Edits to a minibinder against a Chloroflexota cupin protein

The target was a cupin type-2 domain-containing protein from Chloroflexota, possibly a single domain of it. Its site comprised strands and loops around residues 11–17, 39–47, 90–92 and 110–114. All structures and binding outcomes here came from prediction, not experiment.

Target sequence: MTILNKKDPEILGPGVERHEIVSGDTGADSLSVAEVNVDSDSTVPTHLHPTEEAMVITEGQLEAVIGDQVVSVSAGQTVYAPAGVKHGFKNISGSKASILAIFPTGKVERTLVD

Starting binder sequence: SRNEELTAELDKFALEAAKEYSGVTDEKELRKLIKEKYFDDYLELYGLDPDEMSDQELEWYLENFLDFMVRRALKHRKARAAAKAKQ

Folding the sequences together gives this model.
């Protein structure tokens, strides 16, 4: 399989949708790619992974938590989380935001943190 | 979309919470009250069965829900106050 389209969305809570594109289910050994859409007033809870993650902001603006820092990020910027570093997003901008999430694993695992 | 329809229904609960809990200024207390009153309704609305979910799955959906509800309730509170000031 060489041409992939994003799958129908998985609803991850109010205003948060995840479209899988690349994963173990599409035959990837060490790669996951998903589009995460975050509507206004919606939140991606703070969590961490056993792997690193790159989160490319493709649309809109988000308040990001990365480790102990809170920062505004917008389209064209990338949030990088090393393995075990907590991160999350809040959309307080008034418009939709989108993230392209990239992992070096075909199976993504999450652990919620305070 | 379905997600937009679901969030519109939750926003009705958030407006209710804004009215009922209008005097609650502590966000931790507001989260607690919203959870106690609306979390089961949220699970039912979204078709989520807590008996089929891990504790971590429930925590994920709880945190999304609480942040959304509190943010919307506070926005409704502000809009209601602004409307009163114009009268």
């Amino acid at each position: 399989m060489t041409i992939l389209n994003k799958k129908d969305p998985e609803i991850l809570g109010p205003g948060v949708e995840r479209h899988e594109i690349v994963s173990g289910d599409t035959g990837a050994d060490s790669l996951s790619v998903a589009e995460v859409n975050v509507d206004s007033d919606s939140t991606v809870p703070t969590h961490l992974h056993p792997t690193e993650e790159a989160m490319v902001i493709t649309e809109g603006q988000l308040e990001a938590v990365i480790g102990d820092q809170v920062v505004s990020v917008s389209a064209g910027q990338t949030v990088y989380a090393p393995a075990g570093v907590k991160h999350g997003f809040k959309n307080i901008s008034g418009s939709k935001a989108s993230i392209l999430a990239i992992f070096p694993t075909g199976k993504v695992e999450r652990t919620l943190v305070d | 979309s379905r997600n937009e329809e679901l969030t519109a229904e939750l926003d009705k609960f958030a407006l209710e919470a804004a009215k009922e809990y209008s005097g609650v200024t502590d966000e931790k207390e507001l989260r607690k009250l919203i959870k106690e009153k609306y979390f089961d309704d949220y699970l039912e609305l979204y078709g989520l069965d807590p008996d089929e979910m891990s504790d971590q799955e429930l925590e994920w959906y709880l945190e999304n829900f609480l942040d959304f509800m509190v943010r919307r309730a506070l926005k409704h509170r502000k809009a209601r106050a602004a409307a009163k000031a114009k009268q």

The 87-residue binder met the site with three helices, chiefly the third. Each mutant was compared with the reference, the best design up to that point, which was initially the starting binder.

The first mutant combined E59D and K75R in helix 3. Binder E59 had packed on target L112, and K75 had formed a salt bridge with target D41. Predicted binding was about the same. D59 still touched L112 and R75 kept the salt bridge, consistent with both charges being conserved.

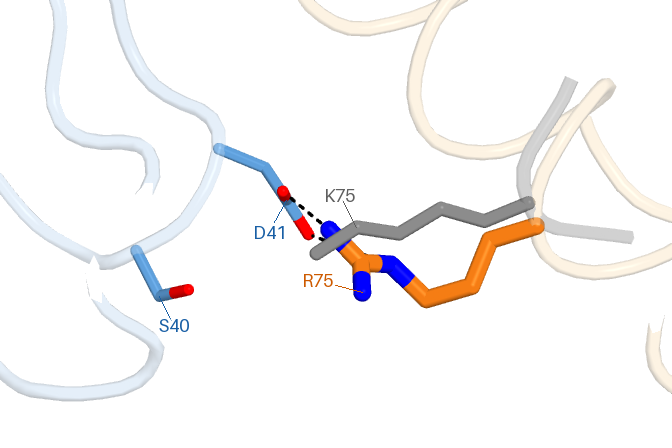
K75R beside target S40 and D41, with the old side chain gray, the new one orange and target residues blue. These views use one predicted model apiece and draw its polar contacts as dashes; only those that persist from model to model count as bonds in the text.

D26S altered a binder loop residue with no persistent target contact. The calculation showed no real preference. S26 likewise stayed off the interface, and the reference was unchanged.

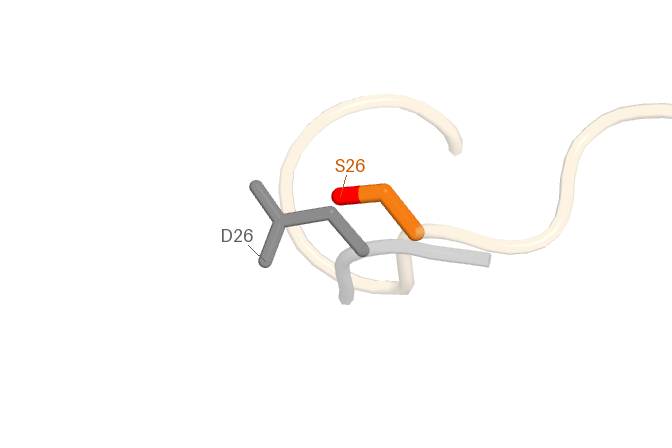
D26S, with no target residue near enough to draw.

E59W and R72V replaced the binder glutamate on target L112 and an arginine salt-bridged to target D41. This mutant was predicted to bind far worse. W59 spread over target L112, V113 and D114, while V72 touched D41 without pairing with its charge. The lost salt bridge or the bulky indole may have been responsible.

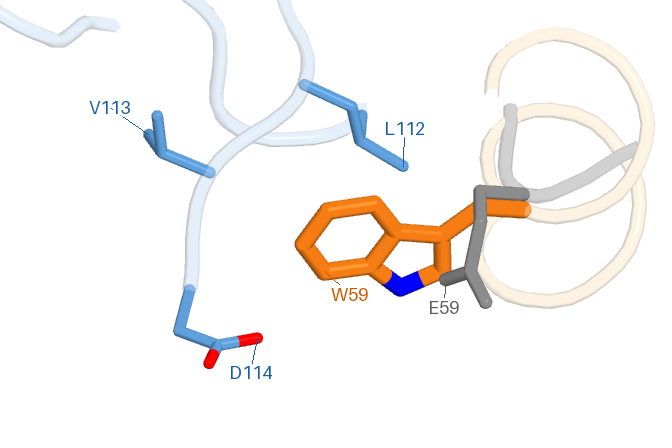
E59W with target L112, V113 and D114.

Q56Y enlarged a helix 3 glutamine that only grazed target R110, T111 and L112. The calculation disfavored it. Y56 packed on that stretch, but binder T7 lost contact with target P14, suggesting that the ring was accommodated at a cost elsewhere.

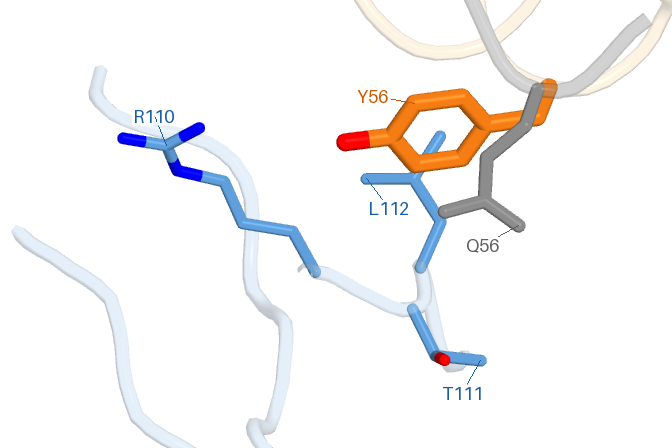
Q56Y with target R110, T111 and L112.

E63Q neutralized a binder glutamate that rested on target P45. The edit was expected to reduce affinity. Q63 made no lasting contact, and binder D67 lost its hydrogen bond to target T43, so this part of helix 3 may have sat less snugly.

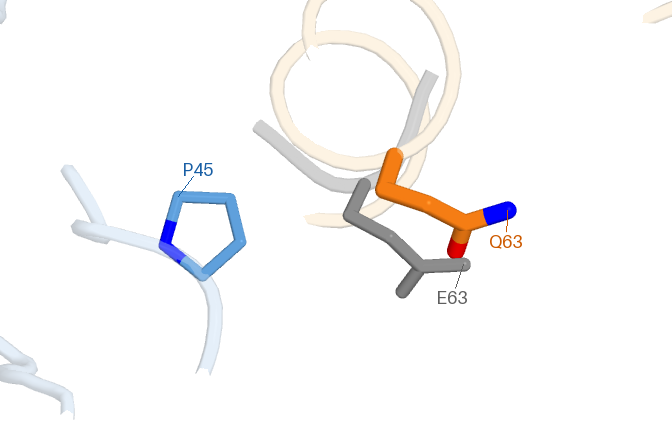
E63Q with target P45.

In N64D, the original asparagine had hydrogen-bonded to the backbone of target L12 and T43 and packed on G13 and P45. Predicted binding was worse. D64 kept only P45, and binder Y42 and Y46 came off target P14. A carboxylate cannot donate hydrogen bonds and was probably unwelcome near backbone carbonyls.

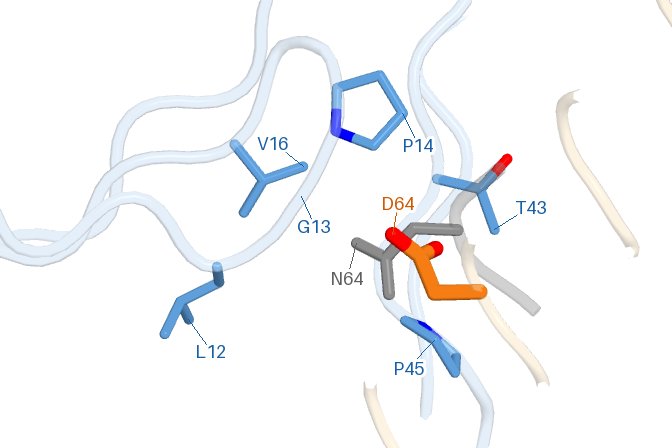
N64D with target L12, G13, P14, V16, T43 and P45.

Y46S and F65Y were made together. Binder Y46, in helix 2, had covered target I11 and P14, whereas F65 only brushed P14. The pair was disfavored by the calculation. Y65 packed on target G13 and P14, but S46 lost touch with the target and binder Y42 left P14. The new contact apparently did not replace the aromatic cover from helix 2.

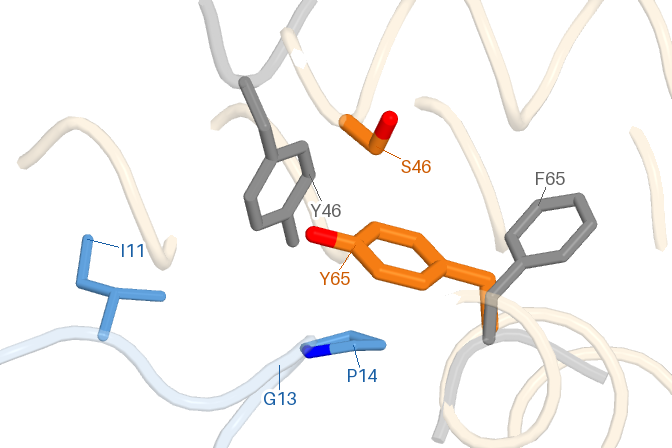
Y46S and F65Y with target I11, G13 and P14.

R71Y replaced a helix 3 arginine that hydrogen-bonded to target T43 and the D41 backbone and packed on D41 and I92, close to the like charge of K90. The mutant was predicted to bind worse. Y71 retained the packing and hydrogen-bonded to D41, but not to its backbone or T43. Arginine's several donors seemed to outweigh any repulsion from K90.

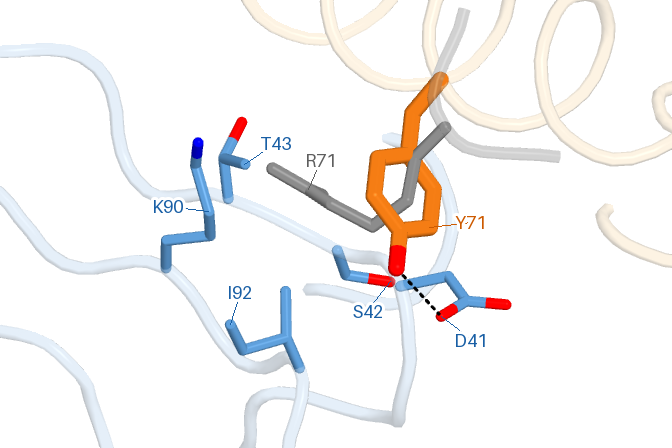
R71Y with target D41, S42, T43, K90 and I92.

The next mutant carried W60Y and F68Y. Binder W60 had hydrogen-bonded to the backbone of target L12 and packed on V44, P45, H47, R110 and L112; binder F68 lay on target P14 and D41. A large reduction in affinity was expected. Y68 kept its partners, whereas Y60 held only P45 and L112. Loss of the indole was the likelier cause, although it was not isolated.

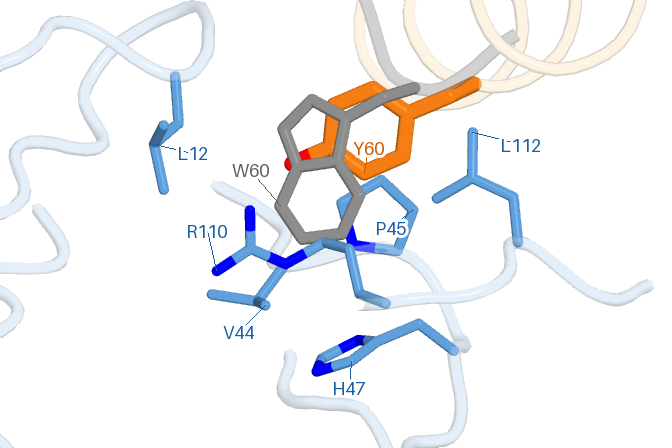
W60Y with target L12, V44, P45, H47, R110 and L112.

Y61H and E63K changed a binder tyrosine that bonded to the target I11 backbone and packed on L12 and G13, along with the glutamate on target P45. The calculation favored this mutant, which became the reference. H61 kept only L12, while K63 reached both P45 and L112. Binder T7 traded target P14 for a hydrogen bond to the G15 backbone. Lysine's reach and positive charge may have suited the region near target D114, but the edits could not be credited separately.

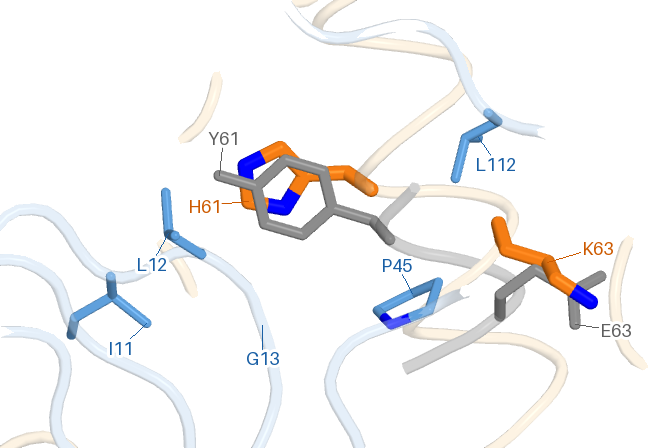
Y61H and E63K with target I11, L12, G13, P45 and L112.

N3S and E57D followed. Binder N3, in helix 1, had touched target I11 and G15 and bonded to the G15 backbone, and E57 sat near the like charge of target E10. The pair was expected to enhance affinity and was carried forward. S3 packed on target E17 and hydrogen-bonded to D39, while the shorter D57 stayed clear of E10. Either the new bond or eased repulsion could have helped.

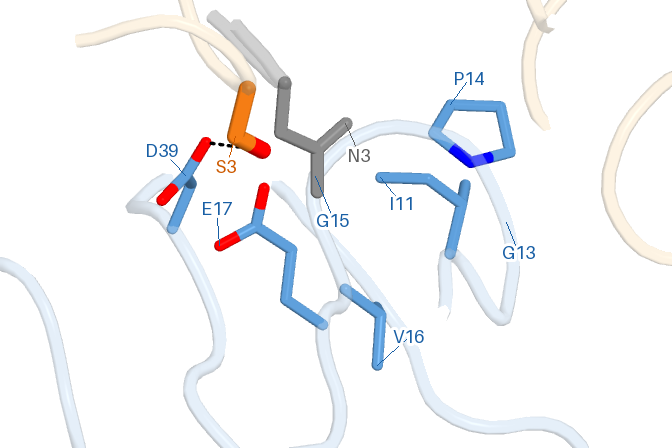
N3S with target I11, G13, P14, G15, V16, E17 and D39.

T7A trimmed the binder threonine bonded to the backbone of target G15. Binding was predicted to be worse. A7 scarcely reached G15, so the missing hydroxyl and smaller surface probably accounted for the loss.

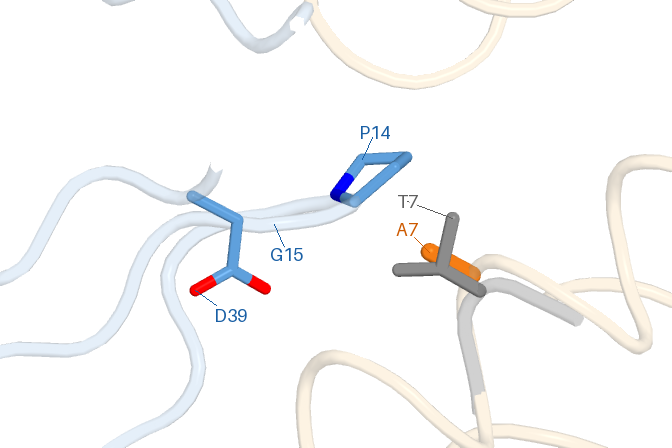
T7A with target P14, G15 and D39.

Q56F and W60F replaced the binder glutamine skimming target R110 and T111 and the tryptophan spanning the patch around target P45. The calculation disfavored the combination. F56 packed on target R110, T111 and L112, but F60 lost V44, H47, R110 and the bond to the L12 backbone. Both edits echoed earlier substitutions at these positions, and either may have contributed.

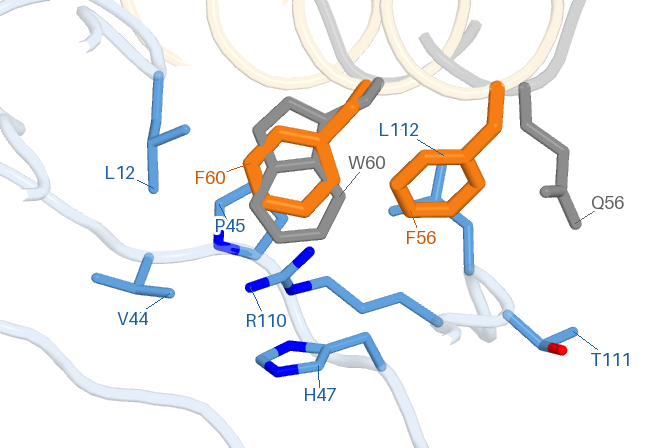
W60F and Q56F with target L12, V44, P45, H47, R110, T111 and L112.

N64G removed a binder side chain that, in the current reference, packed on target G13 and P45 but no longer made its original backbone hydrogen bonds. This mutant was predicted to bind better and became the reference. G64 hardly touched the target, yet binder T7 regained target P14 and binder Q56 packed on target L112 and bonded to its backbone, although S3 lost its bond to target D39. Removing an unsatisfied amide may have let the helix settle, despite glycine's usual cost to helix stability.

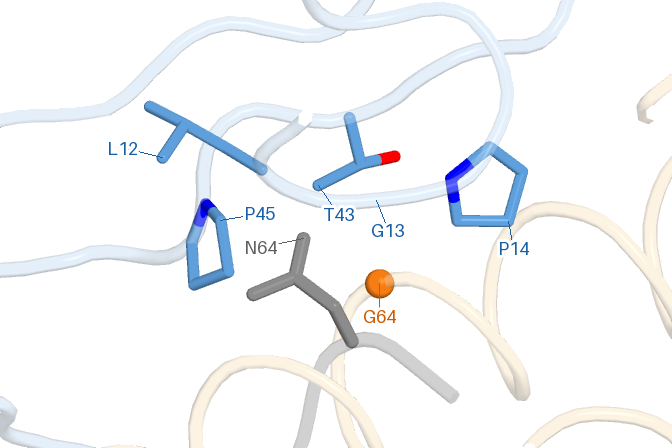
N64G with target L12, G13, P14, T43 and P45.

Y42K and H61N replaced binder rings lying on target P14 and L12, respectively. Predicted binding was far worse. The mutant could not be placed on the target with confidence, so no new contacts could be assigned. Losing ring packing on this nonpolar stretch was a plausible but unconfirmed cause.

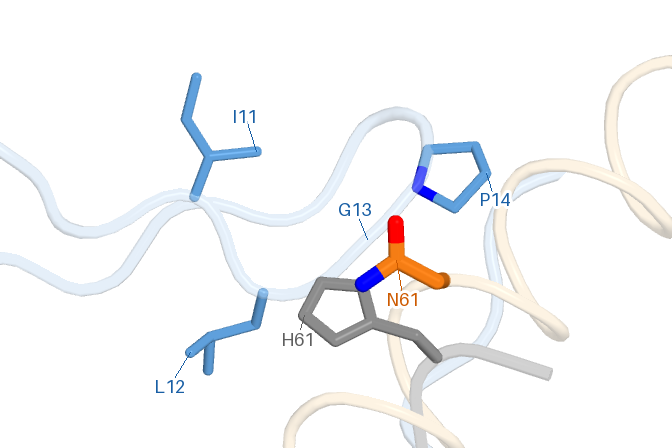
H61N, laid onto the earlier design's pose, with target I11, L12, G13 and P14.

R71Q shortened the binder arginine engaging target D41, T43 and I92. The edit was expected to reduce affinity. Q71 made only glancing contact with D41, and binder K63 lost a salt bridge it had formed with target D114. Like tyrosine, glutamine apparently could not reproduce arginine's hydrogen bonding.

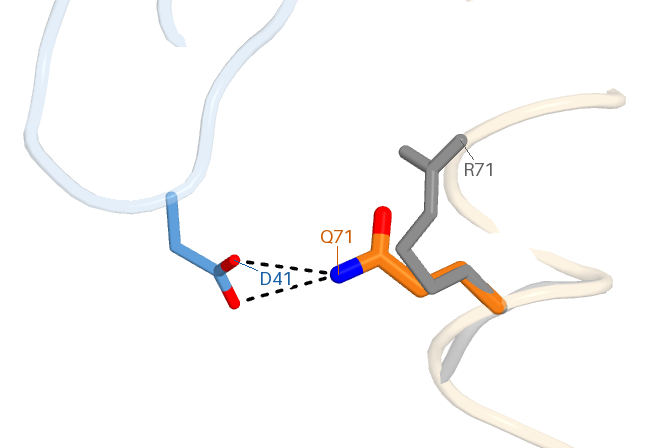
R71Q with target D41, the old binder laid onto the new pose.

D67M exchanged a helix 3 aspartate that touched and hydrogen-bonded to target T43. It was disfavored by the calculation. M67 packed on target T43 and P45 without the bond, while binder Q56 left target L112 and binder F68 left target D41. A short polar acceptor seemed to suit this spot better than added nonpolar surface.

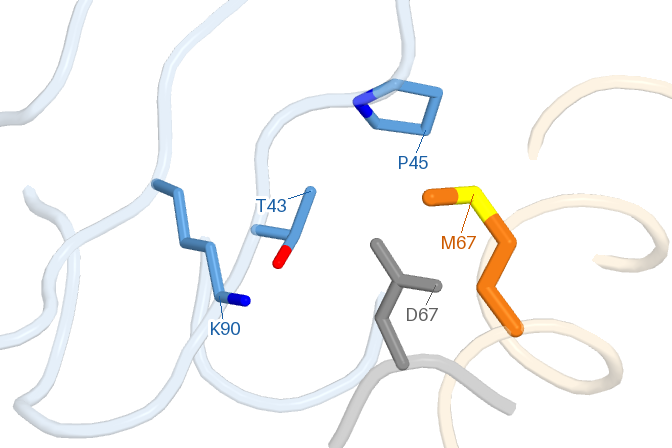
D67M with target T43, P45 and K90.

The best design overall was the N64G mutant, which also carried N3S, E57D, Y61H and E63K. It was predicted to bind far better than the starting binder, with a confidently modelled interface.

Final binder sequence: SRSEELTAELDKFALEAAKEYSGVTDEKELRKLIKEKYFDDYLELYGLDPDEMSDQDLEWHLKGFLDFMVRRALKHRKARAAAKAKQ

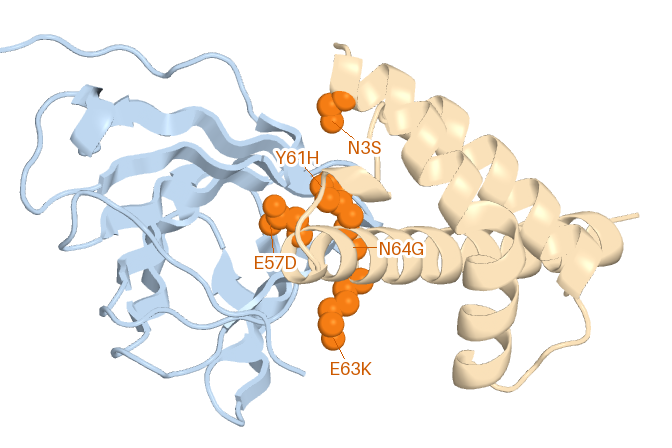
The final complex, with the target pale blue, the binder pale orange and side chains that differ from the start as orange spheres.

The predictions favored a helix 3 anchored by tryptophan at binder position 60, covering the target patch around P45 and bonding to the L12 backbone. Arginine at 71 and aspartate at 67 supplied hydrogen bonds around target D41 and T43, with positive side chains at 72 and 75 pairing with D41. Target I11–G15 appeared to want rings at binder positions 42, 46 and 61, on evidence from paired edits, and threonine at 7. Glycine was preferred at 64 in the later background. Lysine at 63, near target L112 and D114, was favored together with H61, as were S3 and D57 together.

The calculations argued against smaller rings at binder position 60, aromatics at 56, aspartate at 64, glutamine at 63, methionine at 67, tyrosine or glutamine at 71, and W59 combined with V72. Extra packing at the edited residue was repeatedly disfavored when established contacts were lost with it.